The target was an arsenate reductase family protein.

Target sequence: MTPLFLQYPACSTCQKAKKWLIENNIEYTNRLIVEDNPTVEELKAWIPRSGLPIKKFFNTSGLVYKELKLSEKLPSMTEEEQIALLATNGKLVKRPLVVTDSFVLVGFKPDEWEKLK

Starting antibody Fv, numbered sequentially along each chain: VH: DVQLQESGPSLVKPSQTLSLTCSVTGDKKTGPWWSWIRKFPGNRLEYMGFVFTEFVTFYNPSLKSRISITRDTSKNQYYLDLNSVTTEDTATYYCANLTEGYWGQGTLVTVSA VL: DIVLTQSPATLSVTPGNSVSLSCRASQSIGKSLHWYQQKSHESPRLLIKYAKRLASGIPSRFSGSGSGTDFTLSINSVETEDFGMYFCQQKYNLIYTFGGGTKLEIK

Backbone model:
Amino acid sequence: MTPLFLQYPACSTCQKAKKWLIENNIEYTNRLIVEDNPTVEELKAWIPRSGLPIKKFFNTSGLVYKELKLSEKLPSMTEEEQIALLATNGKLVKRPLVVTDSFVLVGFKPDEWEKLK
Amino acid sequence: DVQLQESGPSLVKPSQTLSLTCSVTGDKKTGPWWSWIRKFPGNRLEYMGFVFTEFVTFYNPSLKSRISITRDTSKNQYYLDLNSVTTEDTATYYCANLTEGYWGQGTLVTVSA
Amino acid sequence: DIVLTQSPATLSVTPGNSVSLSCRASQSIGKSLHWYQQKSHESPRLLIKYAKRLASGIPSRFSGSGSGTDFTLSINSVETEDFGMYFCQQKYNLIYTFGGGTKLEIK
Repeated sequence: MTPLFLQYPACSTCQKAKKWLIENNIEYTNRLIVEDNPTVEELKAWIPRSGLPIKKFFNTSGLVYKELKLSEKLPSMTEEEQIALLATNGKLVKRPLVVTDSFVLVGFKPDEWEKLK
Repeated sequence: DVQLQESGPSLVKPSQTLSLTCSVTGDKKTGPWWSWIRKFPGNRLEYMGFVFTEFVTFYNPSLKSRISITRDTSKNQYYLDLNSVTTEDTATYYCANLTEGYWGQGTLVTVSA
Repeated sequence: DIVLTQSPATLSVTPGNSVSLSCRASQSIGKSLHWYQQKSHESPRLLIKYAKRLASGIPSRFSGSGSGTDFTLSINSVETEDFGMYFCQQKYNLIYTFGGGTKLEIK
């Protein structure tokens, strides 16, 4: 399967991840995480496939996260509510993401991204 | 299809509270992000805010001391309360789901003594 | 607030001709700019998402371009149904703002 690479071009971490993919000759399908944001159904599948807690999918350094004061509010929300919230605004979603049939990578971590080779 | 319909008074006196209801009908749920927008005479649009859950709301800072947006999921209704209105609050009020781009038809509210 | 300035305020066109409408933002908003059409006594209709992505059901004669601060909505071969008001809207932050509009009218 060709990996799905969800990224935001203005983000420096996404630029580093894109460079890493090209330098390692990894073919990928590009998806703009803000303009073509993840759906509820996608997040329901991707979060368990990542093996990470749902909080790791939030862009906690982002302006939307801070303005909604989500650090205070997420603990009182159900997982279903948190997924619905992530699907409303792509700026809330942690980037980059890489999605494959067997695993999901959240954020750019070169040692973890070795699985793409 | 999803349909949005605003309802409430068309005339409100200064210093009173403007209260509007948005009723949502249809088979398909839209996203949970329910917004209110108003259009002033002269066609200027102002974003008022949204409700997502009882815990997650956003209000335009220009209105935040006067505005409340709430929901009743059992009735599939969303509410706008705007306190202490003046004639400058005369506008057409829209409810909308801006994630999907669905807007109601709007309701004109005149604030006049 | 991010100010959106639309020009011209009114644009007269003969059906069949093409037009371009301008929207300028007071700061860079990347591609977080949407275009709406509103005809008299109707609700706004989403035309373009994220500067250039055509919304569902919108004819291909509509197109958008631009990024940063300068954005253009183009209508190729204007049809009589296209007359009305056109607004840009930014979705860069939660305080969404709208342009003042361009009225497209028959020449």

All structures and binding outcomes below were computed, and none was measured.

## Variant 1

VH Phe58Ile replaced a CDR-H2 ring that grazed target Glu67 and Leu68. It yielded a binder predicted to grip less firmly than the starting design, which remained the baseline. Ile58 packed against target Leu68, so the contacts did not explain the decline.

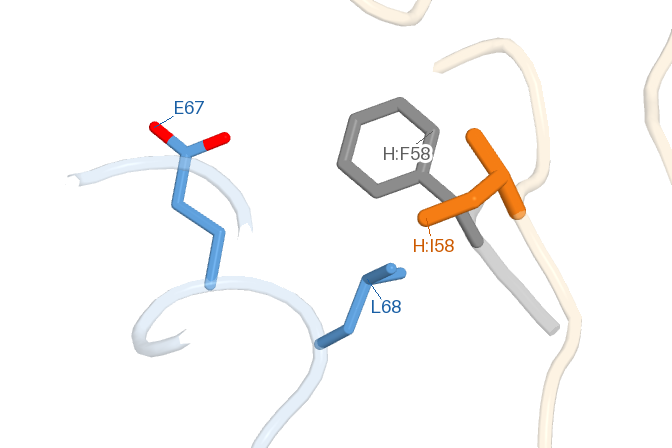
VH Phe58Ile near target Glu67 and Leu68, with the old side chain gray, the new one orange and target residues blue. Each close-up shows one of several predicted models, with close polar atoms joined by dashes; the text goes by what most predictions agree on, which may be fewer bonds.

## Variant 2

VH Val56Asp altered a residue resting on target Leu68, Lys73 and Met77, and VL Ser32Asp one that brushed target Lys91. The pair appeared to impair predicted binding severely and was discarded. No reliable pose emerged, although a carboxylate at VH 56 would plausibly be costly to bury against leucine and methionine.

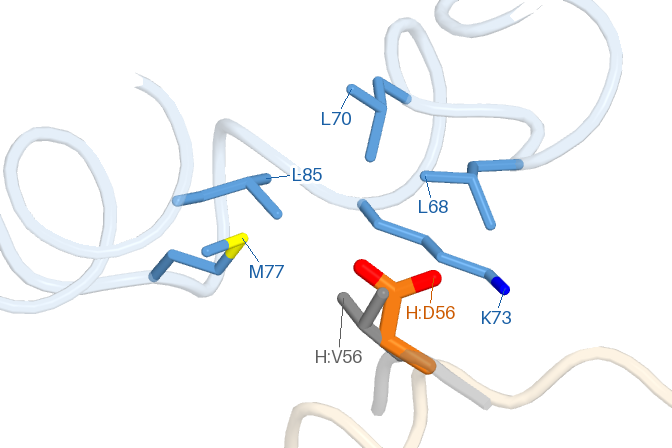
VH Val56Asp overlaid on the baseline pose, near target Leu68, Lys73 and Met77.

## Variant 3

VH Leu98Asn and Thr99Lys changed CDR-H3, where Leu98 had no persistent contact and Thr99 skimmed target Thr88. With both mutations, predicted affinity increased, and this variant became the baseline. Asn98 made no lasting contact, but Lys99 hydrogen-bonded to the backbone of target Ala87, and VL Arg53 gained a salt bridge with target Glu35. Lysine's reach may have helped, though neither mutation was tested alone.

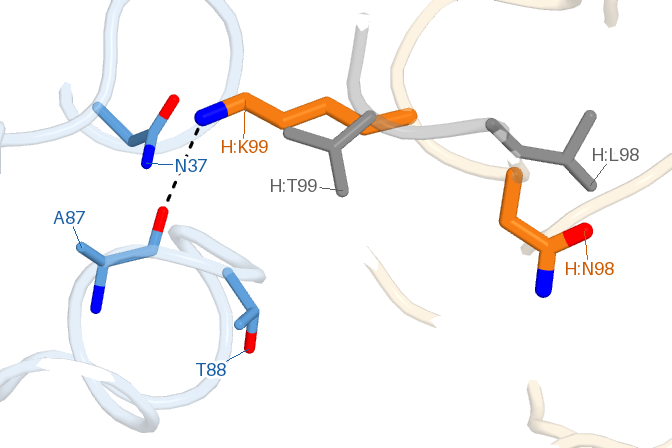
VH Thr99Lys and Leu98Asn near target Asn37, Ala87 and Thr88.

## Variant 4

VH Phe50Leu removed a ring lying on target Leu68, while VH Phe52Tyr modified one seated on target Ala84, Leu85 and Thr88. Judged against the baseline, they conferred greatly diminished modelled binding and were dropped. The complex could not be placed confidently. Lost bulk at 50 or a buried hydroxyl at 52 may have spoiled the nonpolar fit.

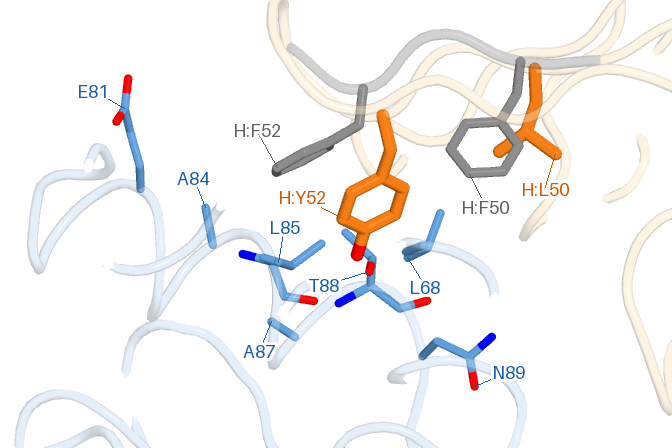
VH Phe52Tyr and Phe50Leu overlaid on the baseline pose, near target Leu68, Ala84, Leu85 and Thr88.

## Variant 5

VH Lys99Thr reverted the residue bonded to target Ala87, and VL Asn93Leu replaced one at the edge of target Glu67. The resulting binder was expected to hold less firmly and was not kept. Thr99 only grazed target Thr88, and Leu93 found no stable partner. This was consistent with a useful lysine hydrogen bond, without isolating it.

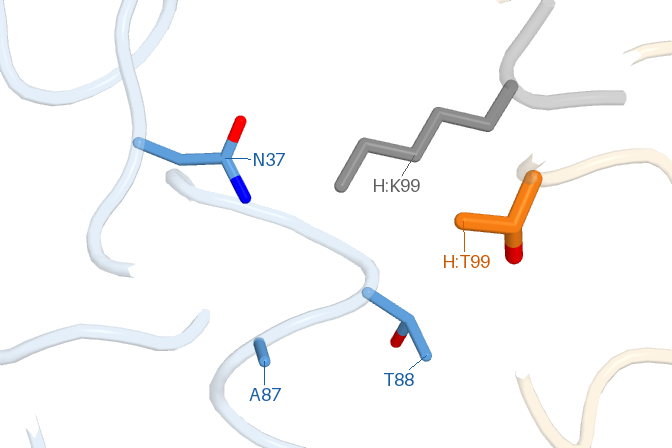
VH Lys99Thr near target Asn37, Ala87 and Thr88.

## Variant 6

VH Phe52Met, VH Phe55Leu and VL Arg53Val were combined. Phe52 had covered target Ala84, Leu85 and Thr88, Phe55 had brushed target Lys73, and Arg53 had salt-bridged and hydrogen-bonded to target Glu35. The set appeared to weaken computed binding sharply and was rejected. Leu55 engaged target Lys73 and Ser76, but Val53 lost its partner, and target Thr88 lost both packing from residue 52 and a hydrogen bond from VH Trp33. These losses probably outweighed the gains.

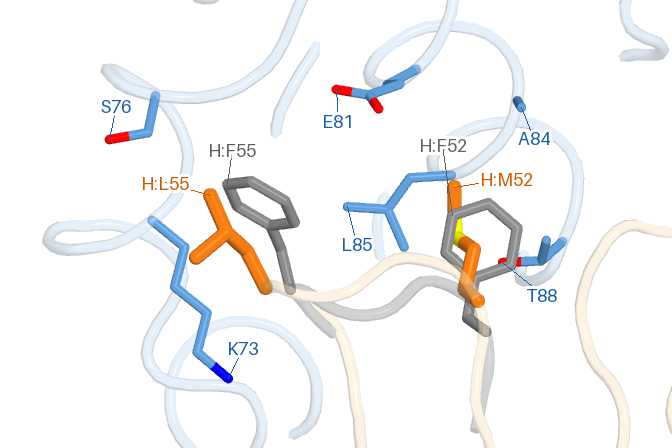
VH Phe52Met and Phe55Leu near target Lys73, Ser76, Ala84, Leu85 and Thr88.

## Variant 7

VH Phe52Leu alone replaced the ring on target Ala84, Leu85 and Thr88. Predicted affinity decreased, and the baseline stood. Leu52 no longer packed on target Ala84, and the VH Trp33 hydrogen bond to target Thr88 disappeared. This helical surface apparently needed the breadth of a phenyl ring as well as hydrophobicity.

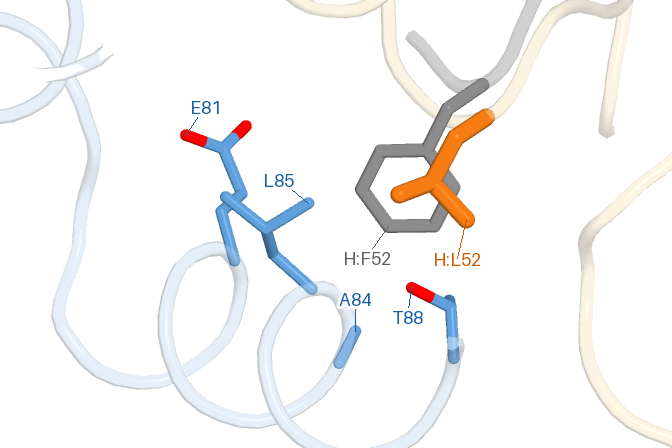
VH Phe52Leu near target Ala84, Leu85 and Thr88.

## Variant 8

VH Phe58Leu exchanged a ring in slight contact with target Leu68. Relative to the baseline, it conferred reduced predicted binding and was set aside. Leu58 packed on target Glu67, but VH Trp33 lost contacts with target Thr88 and Asn89, and VH Val56 with target Met77. Since isoleucine also fared worse, Phe58 may have helped position other binder residues.

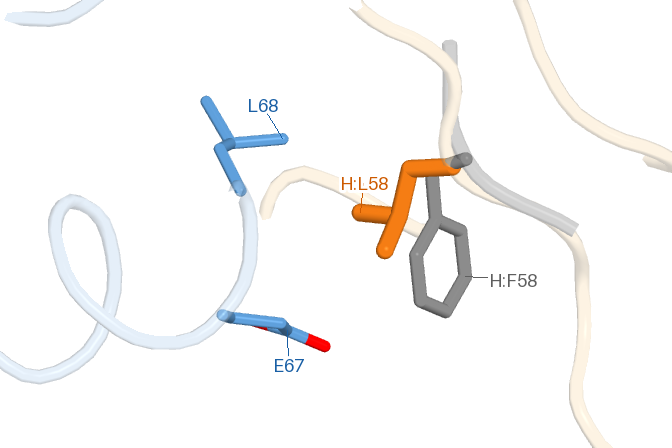
VH Phe58Leu near target Glu67 and Leu68.

## Variant 9

VL Ser32Asp changed a CDR-L1 serine that now hydrogen-bonded to target Lys91. It produced a binder modelled to grip more firmly, which became the baseline. Asp32 formed a salt bridge with that lysine, and VH Lys99 gained a hydrogen bond to target Asn37. Charge complementarity was the likely benefit, pointing to VH Val56Asp as the liability in variant 2.

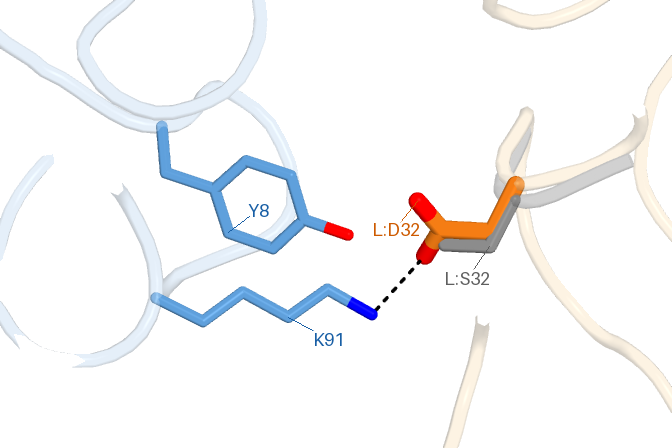
VL Ser32Asp near target Tyr8 and Lys91.

## Variant 10

VH Phe52Val shrank the residue on target Ala84, Leu85 and Thr88, and VH Thr57Asn altered one skimming target Leu68 and Lys73. Together they appeared to impair modelled binding and were not retained. Asn57 kept the same faint contacts, whereas Val52 scarcely reached the helix and VH Trp33 lost contacts with target Leu68 and Thr88. Insufficient bulk at 52 was the more plausible cause.

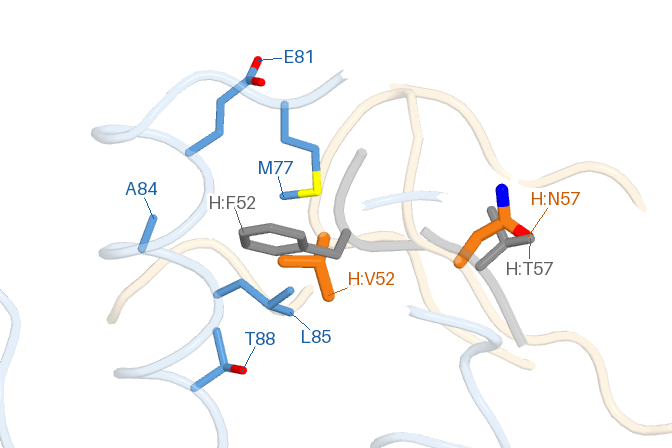
VH Phe52Val and Thr57Asn near target Ala84, Leu85 and Thr88.

## Variant 11

VL Leu94Asn replaced a CDR-L3 leucine nestled against target Val64, Glu67 and Leu68. Expected affinity fell steeply, so leucine stayed. Asn94 added a hydrogen bond to target Glu67 but lost Val64 and Leu68, and VH Trp33 lost several contacts. A polar bond apparently could not compensate for uncovering this hydrophobic patch.

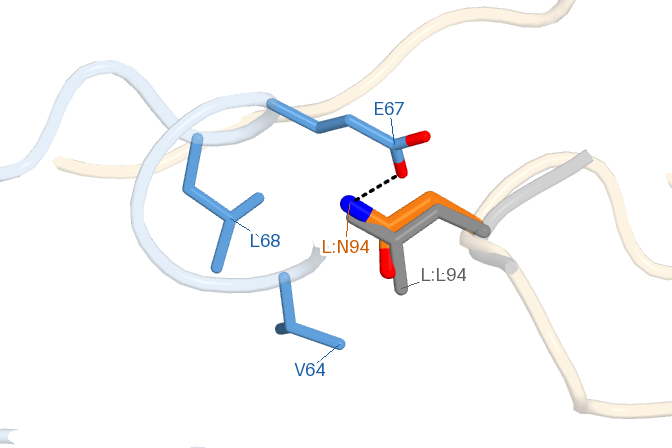
VL Leu94Asn near target Val64, Glu67 and Leu68.

## Variant 12

VH Phe52Leu was paired with VL Tyr50Arg, changing the rings on target Ala84, Leu85 and Thr88 and on target Val34 and Glu35, respectively. Against the baseline, the pair conferred much poorer predicted binding and was discarded. Leu52 packed only on target Leu85. Arg50 salt-bridged to target Glu35, but VL Arg53 lost its own bridge there. Arg50 also lay near target Lys91, so repulsion may have compounded the cost of Leu52.

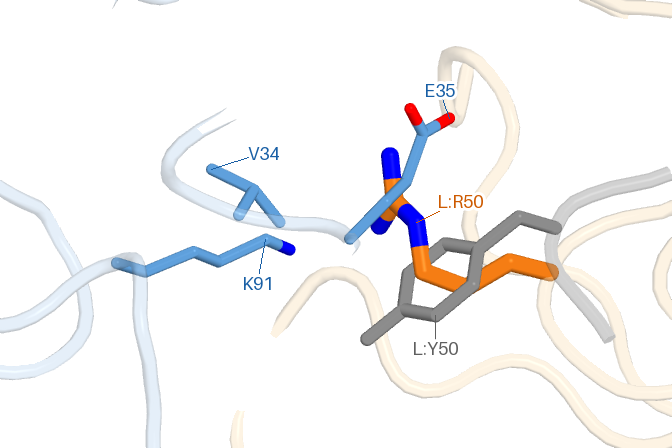
VL Tyr50Arg near target Val34, Glu35 and Lys91.

## Variant 13

VH Phe52Asp, VH Phe55Trp and VL Asp32Trp changed, respectively, the ring on the target Leu85 patch, a residue bonded through its backbone to target Lys73, and the partner of target Lys91. They yielded a binder predicted to grip far less firmly, which was rejected. No dependable pose was found. Burying a charge at 52 and removing the salt bridge were both plausible causes.

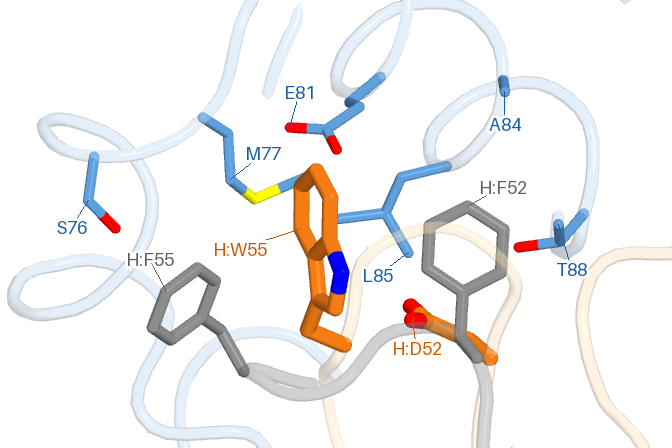
VH Phe52Asp and Phe55Trp overlaid on the baseline pose, near target Ser76, Met77, Ala84 and Leu85.

## Variant 14

VH Gly31Leu, VH Phe55Val and VL Gly30Asp were introduced together. Gly31 had grazed target Thr88, the Phe55 backbone had hydrogen-bonded to target Lys73, and Gly30 had lacked a consistent contact. The combination appeared to improve computed binding and became the baseline. Leu31 and Val55 preserved their predecessors' contacts, while Asp30 hydrogen-bonded to target Tyr8. That added bond offered a possible explanation, but the contributions were not separated.

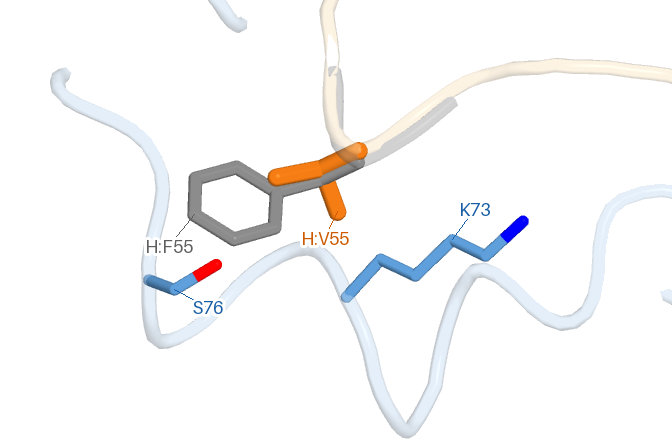
VH Phe55Val near target Lys73 and Ser76.

## Variant 15

VH Phe52Tyr, VL Asp32Gly and VL Tyr50Leu altered residues engaging the target Leu85 patch, Lys91, and Val34 and Glu35, respectively. Predicted affinity dropped drastically, and the baseline was kept. The pose was too uncertain to interpret. Tyr52 had also featured in variant 4, but the missing carboxylate or smaller VL residue 50 could equally have contributed.

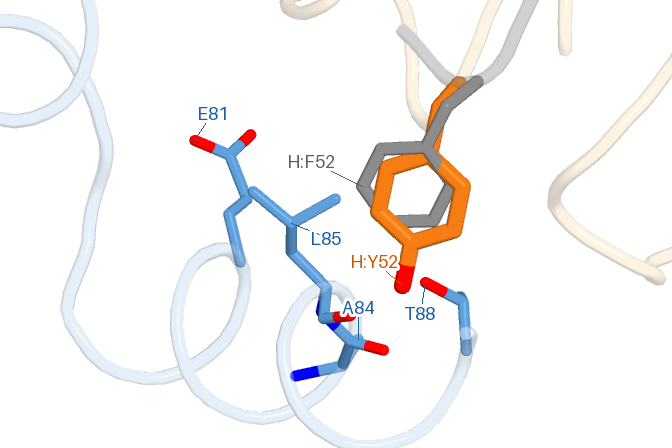
VH Phe52Tyr overlaid near target Glu81, Ala84, Leu85 and Thr88.

## Variant 16

VH Val56Ile enlarged a residue on target Leu68, Leu70 and Met77, while VL Lys31Arg and Asn93Thr changed residues brushing target Glu35 and Glu67, respectively. Compared with the baseline, they conferred essentially no change in predicted binding and were not adopted. Ile56 packed on target Lys73 and Met77, Arg31 salt-bridged to target Glu35, and Thr93 made no lasting contact. Gains and losses may have cancelled.

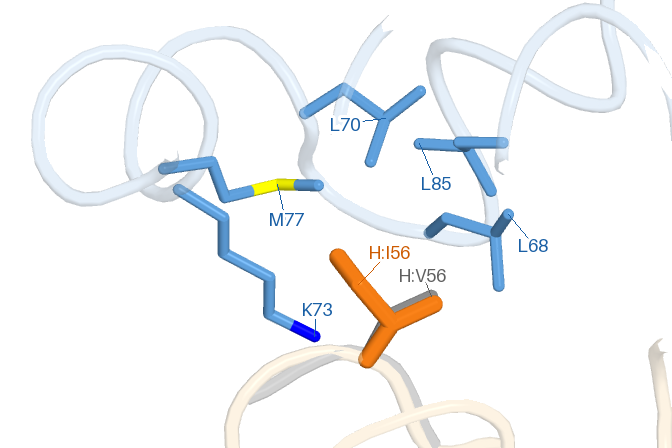
VH Val56Ile near target Leu68, Leu70, Lys73 and Met77.

## Design preferences

Variant 14 was the best design, with a confidently modelled interface and much stronger predicted binding than the start. It carried VH Gly31Leu, Phe55Val, Leu98Asn and Thr99Lys, and VL Gly30Asp and Ser32Asp.

Final sequence: VH: DVQLQESGPSLVKPSQTLSLTCSVTGDKKTLPWWSWIRKFPGNRLEYMGFVFTEVVTFYNPSLKSRISITRDTSKNQYYLDLNSVTTEDTATYYCANNKEGYWGQGTLVTVSA VL: DIVLTQSPATLSVTPGNSVSLSCRASQSIDKDLHWYQQKSHESPRLLIKYAKRLASGIPSRFSGSGSGTDFTLSINSVETEDFGMYFCQQKYNLIYTFGGGTKLEIK

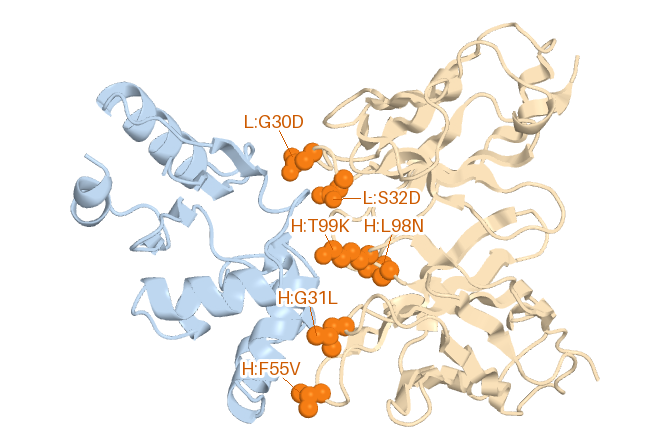
The final complex, with the target pale blue, the binder pale orange and mutated side chains as orange spheres.

The predictions favored hydrophobic coverage of the target's helices: VH Phe52 on Ala84, Leu85 and Thr88, VL Leu94 on Val64 and Leu68, and a small aliphatic VH residue 56 on Met77. VH Trp33 and Phe50 completed the packing on target Leu68, and phenylalanine was preferred at VH 58 despite little direct contact.

Around this core, the favored designs matched polar partners: VL Asp32 with target Lys91, VL Tyr50 and Arg53 with target Glu35, VL Asp30 with target Tyr8, and VH Lys99 with target Asn37 and the Ala87 backbone. Of these, only Asp32 was tested alone. VH 55 bonded through its backbone and needed no ring.

The predictions argued against replacing VH Phe52, putting polar side chains at VH 56 or VL 94, and adding positive charge near target Lys91, particularly where a new polar contact came at the expense of hydrophobic packing.